# A nanobody against a stress-response A/B barrel protein

Our starting design is a nanobody that lies across a mostly helical face of its target, a stress-response A/B barrel domain-containing protein from Pseudomonadota. No assay stands behind what follows: the structures and all effects on binding are model predictions.

The target: MIFHLVAFKLNSSLQWCDKEVIEAEAATREHPKHISEIRGWLCARNISPREQAMDFVVMGLFENQEDLSAYLIHPNHQQGVQKWKKIANWKVVDIELGSDTTRFFGLLNALVGVSGKLVQS

The starting nanobody: QVQLVESGGGSVQAGGSLRLSCAASGVIDRIAITGWFRQAPGKQREFVAAIRLRKGKLYYADSVKGRFTITRDNAKNTMYLQMDSLKPEDTAVYYCNANVLLSPTRGEDYWGQGTQVTVSS

In silico complex, binder last:
């Protein structure tokens, strides 16, 4: 299983209230509805005021590299990429998760709070 | 190790047609996805079309759907892009791409050198 993380930094002239930013965020949040290879999906805006902070994070789960590659090439994803290219730069981290999902469930519980429920697709 | 060589680029008037070829050689039995991207002068590279080989699924950008057809000749290990009803906005360098699976969790992208397509009005 692959954990795919993308962190976006908006161009300095843009803010969350701008139409093109709202549309890019919405397109990204909608990817799971169109792309069956997505096994898990979380998008969130940054709250840190630090200079080093990014602005938006996307986290996805994929069964294997073939499914991640299919997601990356998918037209719905590519439409989102074209929107983000106009308004942001980003960095990608892909990590292999072990066959034991207990470690990943521990991470999800920390992200969703003390009594959080795990979401699987 | 995959080598990709594009051919078939050239100049054509609007409404005309061109057929691009991408010949693959090397360790080609591990190619999972193969396709075309393009880059116009002063613009970012954008997705055009792709084939997910094992599933036989075809993908097209909205801007080319209905005008472009991607096909593959398995015997020749050659991918084709038939481009009909060409428009000046299709003018770009066209790149062949292949995503190769090195393992169930590791992949690598290979790119051709590009072929110029010019559509005059």
């Amino acid at each position: 299983m692959i954990f795919h993380l993308v962190a976006f930094k908006l161009n300095s002239s843009l803010q969350w209230c701008d139409k093109e930013v709202i549309e890019a965020e919405a397109a990204t949040r909608e990817h799971p509805k169109h792309i069956s290879e997505i096994r898990g999906w979380l998008c969130a805006r940054n709250i840190s005021p630090r200079e080093q902070a990014m602005d938006f994070v996307v986290m996805g789960l994929f069964e294997n590299q073939e499914d991640l590659s299919a997601y990356l090439i998918h037209p719905n994803h590519q439409q989102g990429v074209q929107k983000w290219k106009k308004i942001a730069n980003w960095k990608v981290v892909d990590i292999e998760l072990g066959s034991d999902t207990t470690r990943f469930f521990g991470l999800l519980n920390a992200l969703v709070g003390v009594s959080g429920k795990l979401v699987q697709s | 190790q995959v080598q990709l060589v594009e051919s078939g680029g050239g100049s054509v008037q609007a409404g005309g047609s061109l057929r691009l070829s991408c010949a693959a050689s090397g360790v080609i039995d591990r190619i999972a996805i193969t396709g075309w991207f393009r880059q116009a002068p002063g613009k970012q590279r954008e997705f055009v079309a792709a084939i997910r080989l094992r599933k036989g699924k075809l993908y097209y950008a909205d801007s080319v759907k209905g005008r472009f057809t991607i096909t593959r000749d398995n015997a020749k290990n050659t991918m084709y892009l038939q481009m009909d009803s060409l428009k000046p906005e299709d003018t770009a360098v066209y790149y062949c791409n292949a995503n190769v699976l090195l393992s169930p969790t590791r992949g690598e992208d290979y790119w051709g050198q590009g072929t110029q397509v010019t559509v005059s009005s």

We number each chain sequentially, without an antibody scheme. The binder's Ile33, Phe37, Phe47 and Ala50 gather around target Ile73. CDR2 offers arginines to an acidic patch around target Glu66, while CDR3 reaches the target's Gln65, Ser69, Ile2 and Glu96. Each trial changes the binder, building on the best design so far.

## Trial 1

We begin with Ala50→Trp, and predicted affinity decreases sharply. This CDR2 alanine rests against target Ile73, whereas the variant has no reliable placement. There is probably too little room for an indole ring.

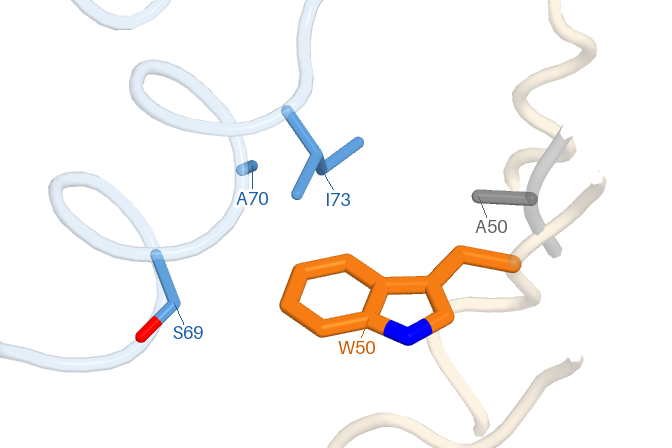
Ala50→Trp beside target Ser69, Ala70 and Ile73, with the old side chain gray, the new one orange and the target's residues blue. The close-ups each come from a single predicted structure, whose polar contacts are dashed; only those that persist from model to model count as bonds in the text.

## Trial 2

Tyr59→Phe with Gly107→Glu is inferior by the score. Tyr59, in CDR2, lies against target His74 and Pro75, and Gly107, in CDR3, grazes target Gln65. The variant's position is uncertain, so we cannot say whether losing a hydroxyl or charging a flexible loop is responsible.

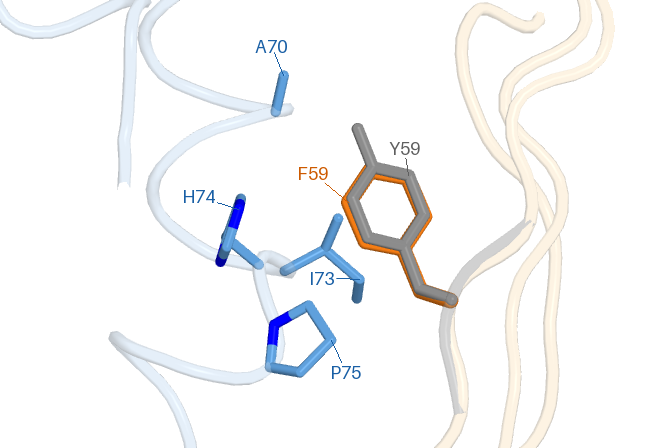
Tyr59→Phe overlaid on the earlier pose, near target Ile73, His74 and Pro75.

## Trial 3

Take Arg52→Tyr, Thr105→Ile and Arg106→Lys together, and predicted affinity decreases steeply. Arg52 forms salt bridges with the target's Glu37, Glu66 and Asp67, Thr105 hydrogen-bonds to target Glu96, and Arg106 only brushes target Gln65. No convincing complex emerges, plausibly because tyrosine lacks the charge and isoleucine the hydroxyl.

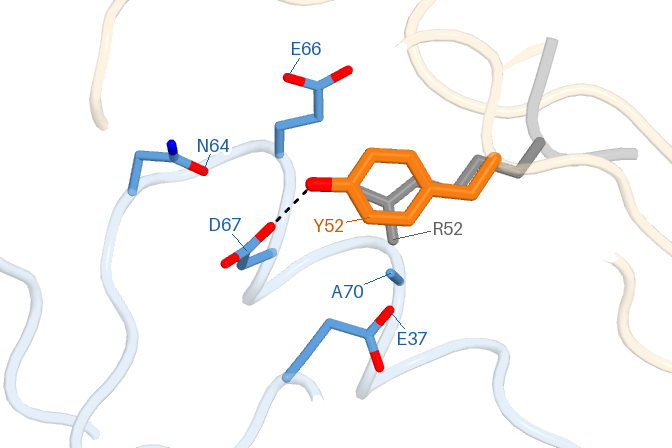
Arg52→Tyr near target Glu37, Glu66 and Asp67.

## Trial 4

The combination Ile33→Ser, Tyr59→Met and Leu101→Asn is far inferior by the score. Ile33, in CDR1, covers the target's Ser69, Ala70 and Ile73, and Leu101, in CDR3, leans on its Gln65 and Glu66. Shrinking both while removing the ring at 59 may sacrifice too much packing, and the binder finds no clear seat.

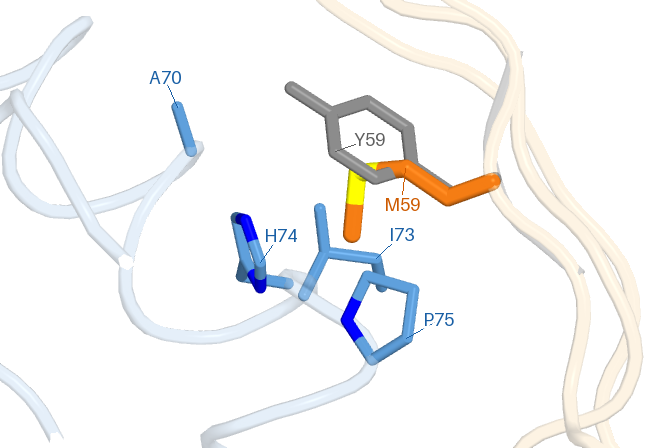
Tyr59→Met overlaid on the earlier pose, near target Ile73, His74 and Pro75.

## Trial 5

With Ile33→Val and Tyr59→Asn, predicted affinity again decreases greatly. Valine offers one carbon fewer to the target helix, and asparagine has no ring for target His74 and Pro75. Either could explain why the model cannot settle on a pose.

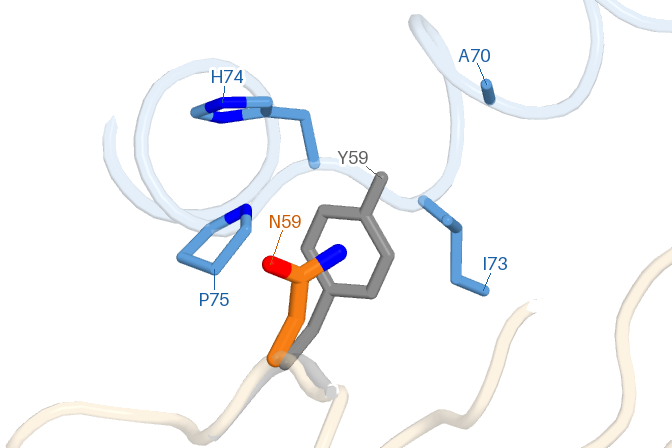
Tyr59→Asn overlaid on the earlier pose, near target Ala70, His74 and Pro75.

## Trial 6

Tyr59→Asn, now with Asn99→Tyr and Leu101→Tyr, is much inferior by the score. Asn99, in CDR3, hydrogen-bonds to target Ser69. Two new rings might crowd that helix, but the docking is uncertain and the ring at 59 is gone too.

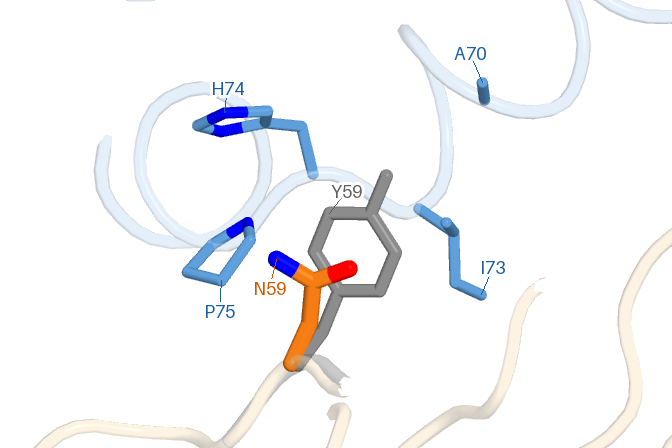
Tyr59→Asn overlaid on the earlier pose, beside target Ile73, His74 and Pro75.

## Trial 7

For Asn99→Leu alone, predicted affinity increases. The hydrogen bond to target Ser69 gives way to light contact with the target's Gln65, Glu66 and Ser69. Binder Ala32 and Ile33 now meet target Glu66, and Tyr59 reaches target Ile73. Meanwhile, binder Ile33 and Phe37 leave that isoleucine, and Gln44 leaves target Lys85.

The benefit may come from this redistribution, since the leucine itself touches so little. We carry Leu99 forward.

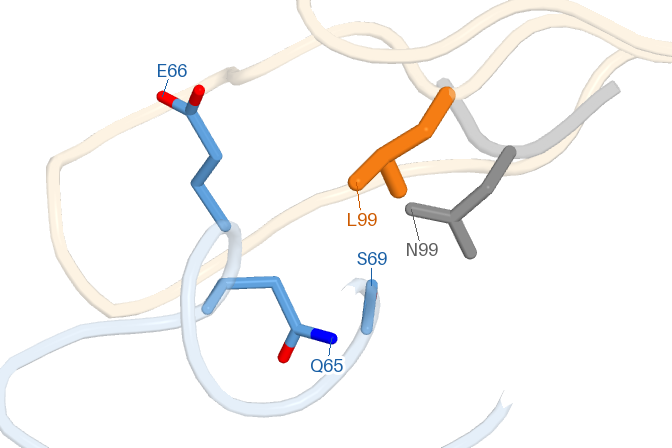
Asn99→Leu beside target Gln65, Glu66 and Ser69.

## Trial 8

Tyr59→Asn paired with Thr105→Asp is inferior by the score, by a wide margin. Thr105 sits against the target's Ile2 and Glu96, where an aspartate would bring like charges together. That repulsion, or removing Tyr59 from target Ile73 and His74, could explain the lack of a dependable pose.

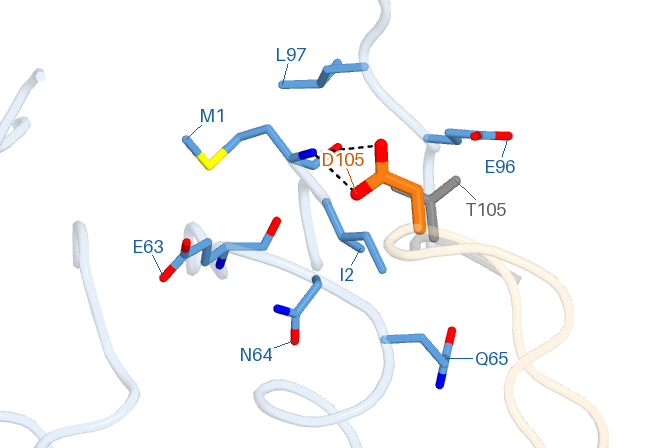
Thr105→Asp near target Ile2, Gln65 and Glu96.

## Trial 9

Tyr59→Arg and Arg106→Gly bring a large decrease in predicted affinity. A flexible, charged chain replaces the ring against target Ile73 and His74, and glycine may loosen CDR3 near target Gln65 and Glu96. The complex is too uncertain to show which matters.

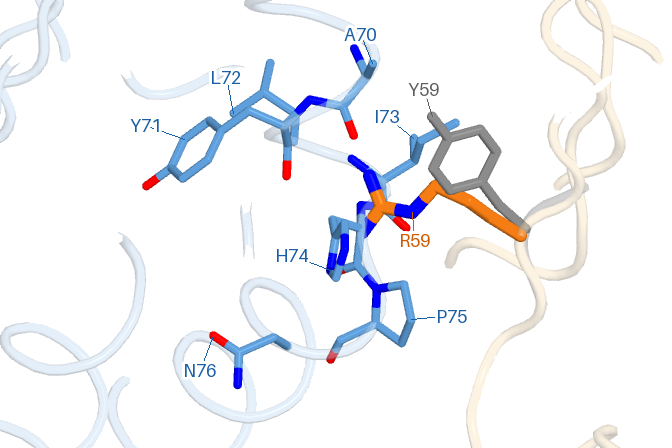
Tyr59→Arg overlaid on the earlier pose, near target Ile73, His74 and Pro75.

## Trial 10

Next come Ile33→Leu and Gly107→Thr, which prove far inferior by the score. Ile33 now covers the target's Glu66, Ser69 and Ala70. Leucine branches differently, and threonine restricts the backbone near target Gln65. The binder has no clear placement, and the contacts do not explain so large an effect.

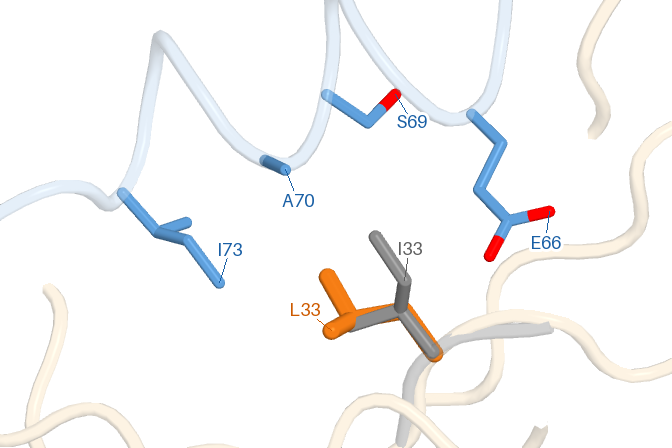
Ile33→Leu overlaid on the earlier pose, near target Glu66, Ser69 and Ala70.

## Trial 11

Predicted affinity decreases heavily with Arg52→Ile and Gly107→Tyr. Isoleucine cannot replace the salt bridges to the target's Glu37, Glu66 and Asp67, and no trustworthy pose appears. The lost charge is a natural suspect, though the bulk at 107 may contribute.

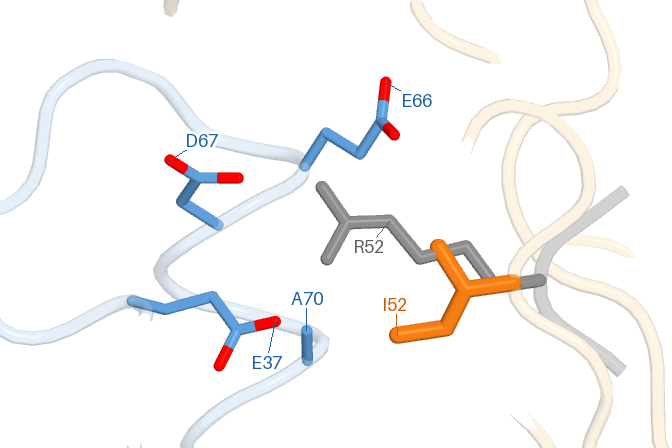
Arg52→Ile facing target Glu37, Glu66 and Asp67.

## Trial 12

Arg52→Val, Tyr59→Arg and Leu99→His together are greatly inferior by the score. These changes remove the charge facing the target's acidic patch, take the ring off its Ile73 and put an imidazole near its Ser69. With the pose unresolved, we cannot separate their effects.

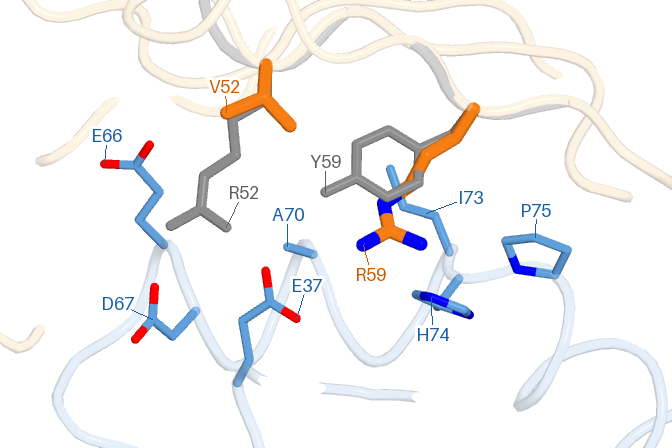
Tyr59→Arg and Arg52→Val overlaid on the earlier pose, near target Glu37, Glu66, Asp67, Ile73 and His74.

## Trial 13

On its own, Arg106→Ser decreases predicted affinity. The arginine lightly touches the target's Gln65 and Glu96, while serine reaches only Gln65. In this setting, a positive charge near that glutamate seems to help.

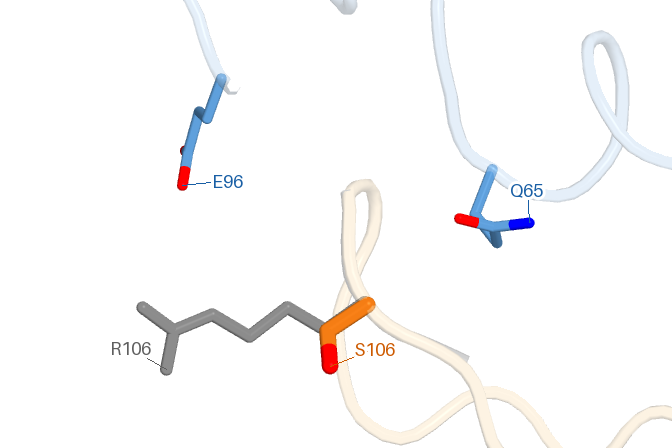
Arg106→Ser near target Gln65 and Glu96.

## Trial 14

Combining Ala50→Trp, Tyr59→Phe and Thr105→Leu gives a design far inferior by the score. Ala50 now only grazes target Ile73, but tryptophan may still be too large, as trial 1 suggests. Leucine also cannot hydrogen-bond to target Glu96. No credible binding arrangement is found.

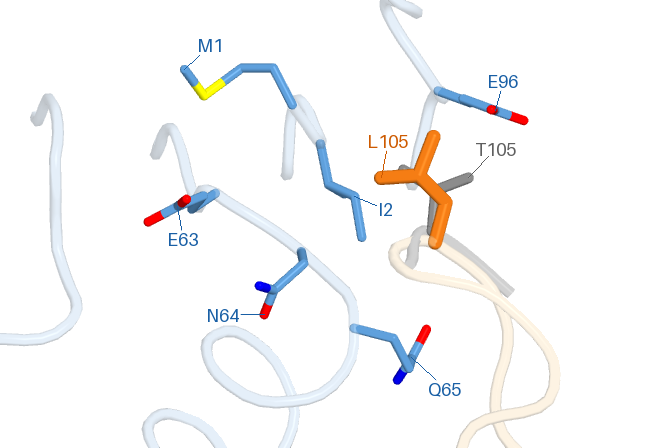
Thr105→Leu near target Ile2, Gln65 and Glu96.

## Trial 15

Asp29→Ser leaves predicted affinity essentially unchanged. Neither residue at this CDR1 position makes steady contact with the target, although binder Leu101 slips off target Glu66. We keep Asp29.

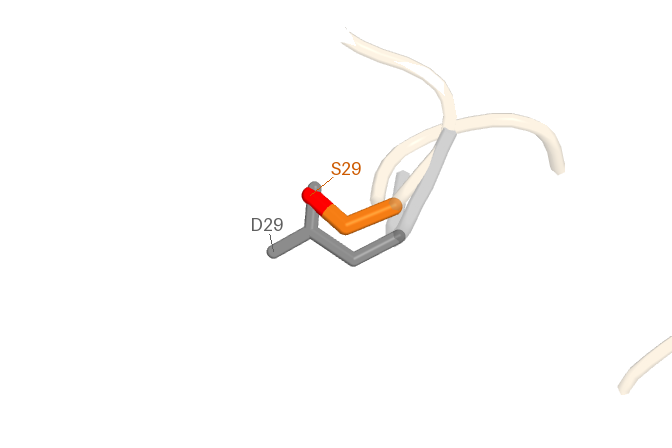
Asp29→Ser, with no target residue close enough to draw.

## Trial 16

Ile33→Tyr with Arg54→Ser is superior by the score. Tyrosine keeps the isoleucine's packing, extends it to target Ile73 and hydrogen-bonds to the backbone of the target's Glu66 and Ala70. In CDR2, Arg54 has only marginal contact with target Glu66 by now, whereas serine hydrogen-bonds to it.

These additions plausibly outweigh the packing lost between binder Arg52 and target Ala70, and between binder Tyr59 and target His74. Both changes go forward, with their separate contributions unknown.

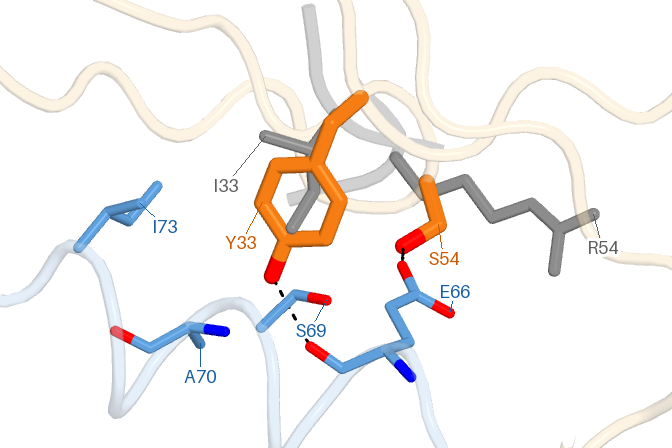
Ile33→Tyr and Arg54→Ser beside target Glu66, Ser69, Ala70 and Ile73.

## Trial 17

With Ile28→Thr, Leu99→Asn and Arg106→Ser, predicted affinity increases. Position 28, in CDR1, has no steady target contact either way. Asn99 restores the hydrogen bond to target Ser69, while Ser106 gives up the salt bridge that the arginine now makes with target Glu96.

The pose shifts. Binder Phe37 returns to target Ile73, and Gln44 and Arg45 engage target Lys85, while Tyr33 loses its backbone hydrogen bonds and its packing on target Glu66. Notice that trials 7 and 13 favored leucine at 99 and arginine at 106. Those preferences may depend on context, or Thr28 may compensate. All three changes are kept.

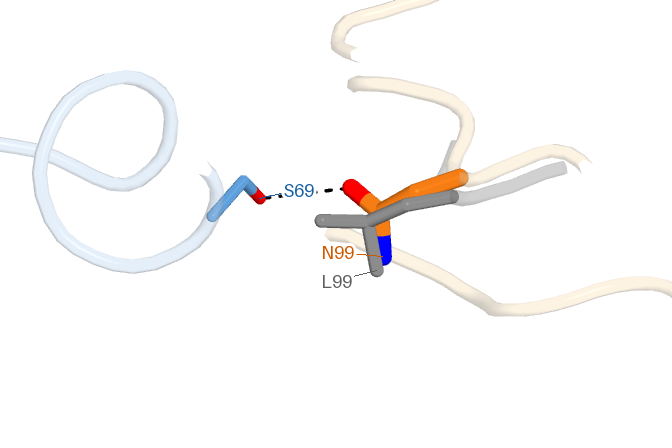
Leu99→Asn beside target Ser69, with the old binder overlaid on the new pose.

## What this target wants

The best design overall comes from trial 17: QVQLVESGGGSVQAGGSLRLSCAASGVTDRIAYTGWFRQAPGKQREFVAAIRLSKGKLYYADSVKGRFTITRDNAKNTMYLQMDSLKPEDTAVYYCNANVLLSPTSGEDYWGQGTQVTVSS

It differs from the start by Ile28→Thr, Ile33→Tyr, Arg54→Ser and Arg106→Ser. It is far superior by the score, with a moderately confident predicted interface.

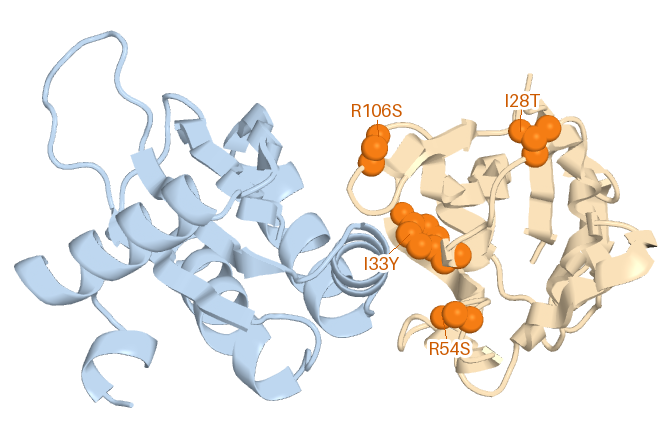
The whole final complex, target pale blue and binder pale orange, with side chains that differ from the start as orange spheres.

The predictions favor aromatic packing around target Ile73, supplied by binder Tyr33, Phe37, Phe47 and Tyr59, with a small residue at 50. The acidic patch suits positive charges and hydrogen-bond donors: binder Arg52 pairs with target Glu37, while Arg30 and Ser54 engage target Glu66.

In CDR3, Leu101 and the backbone of Pro104 hold target Gln65, and Thr105 fits against target Ile2 and Glu96. Position 99, facing target Ser69, takes asparagine or leucine depending on context. Framework Gln44 and Arg45 secure the edge at target Lys85.

The clearest thing the predictions disfavor is tryptophan at 50. Replacing Arg52, Tyr59, Thr105 or Gly107 also fares poorly every time, but always alongside other changes, so those cautions are less certain.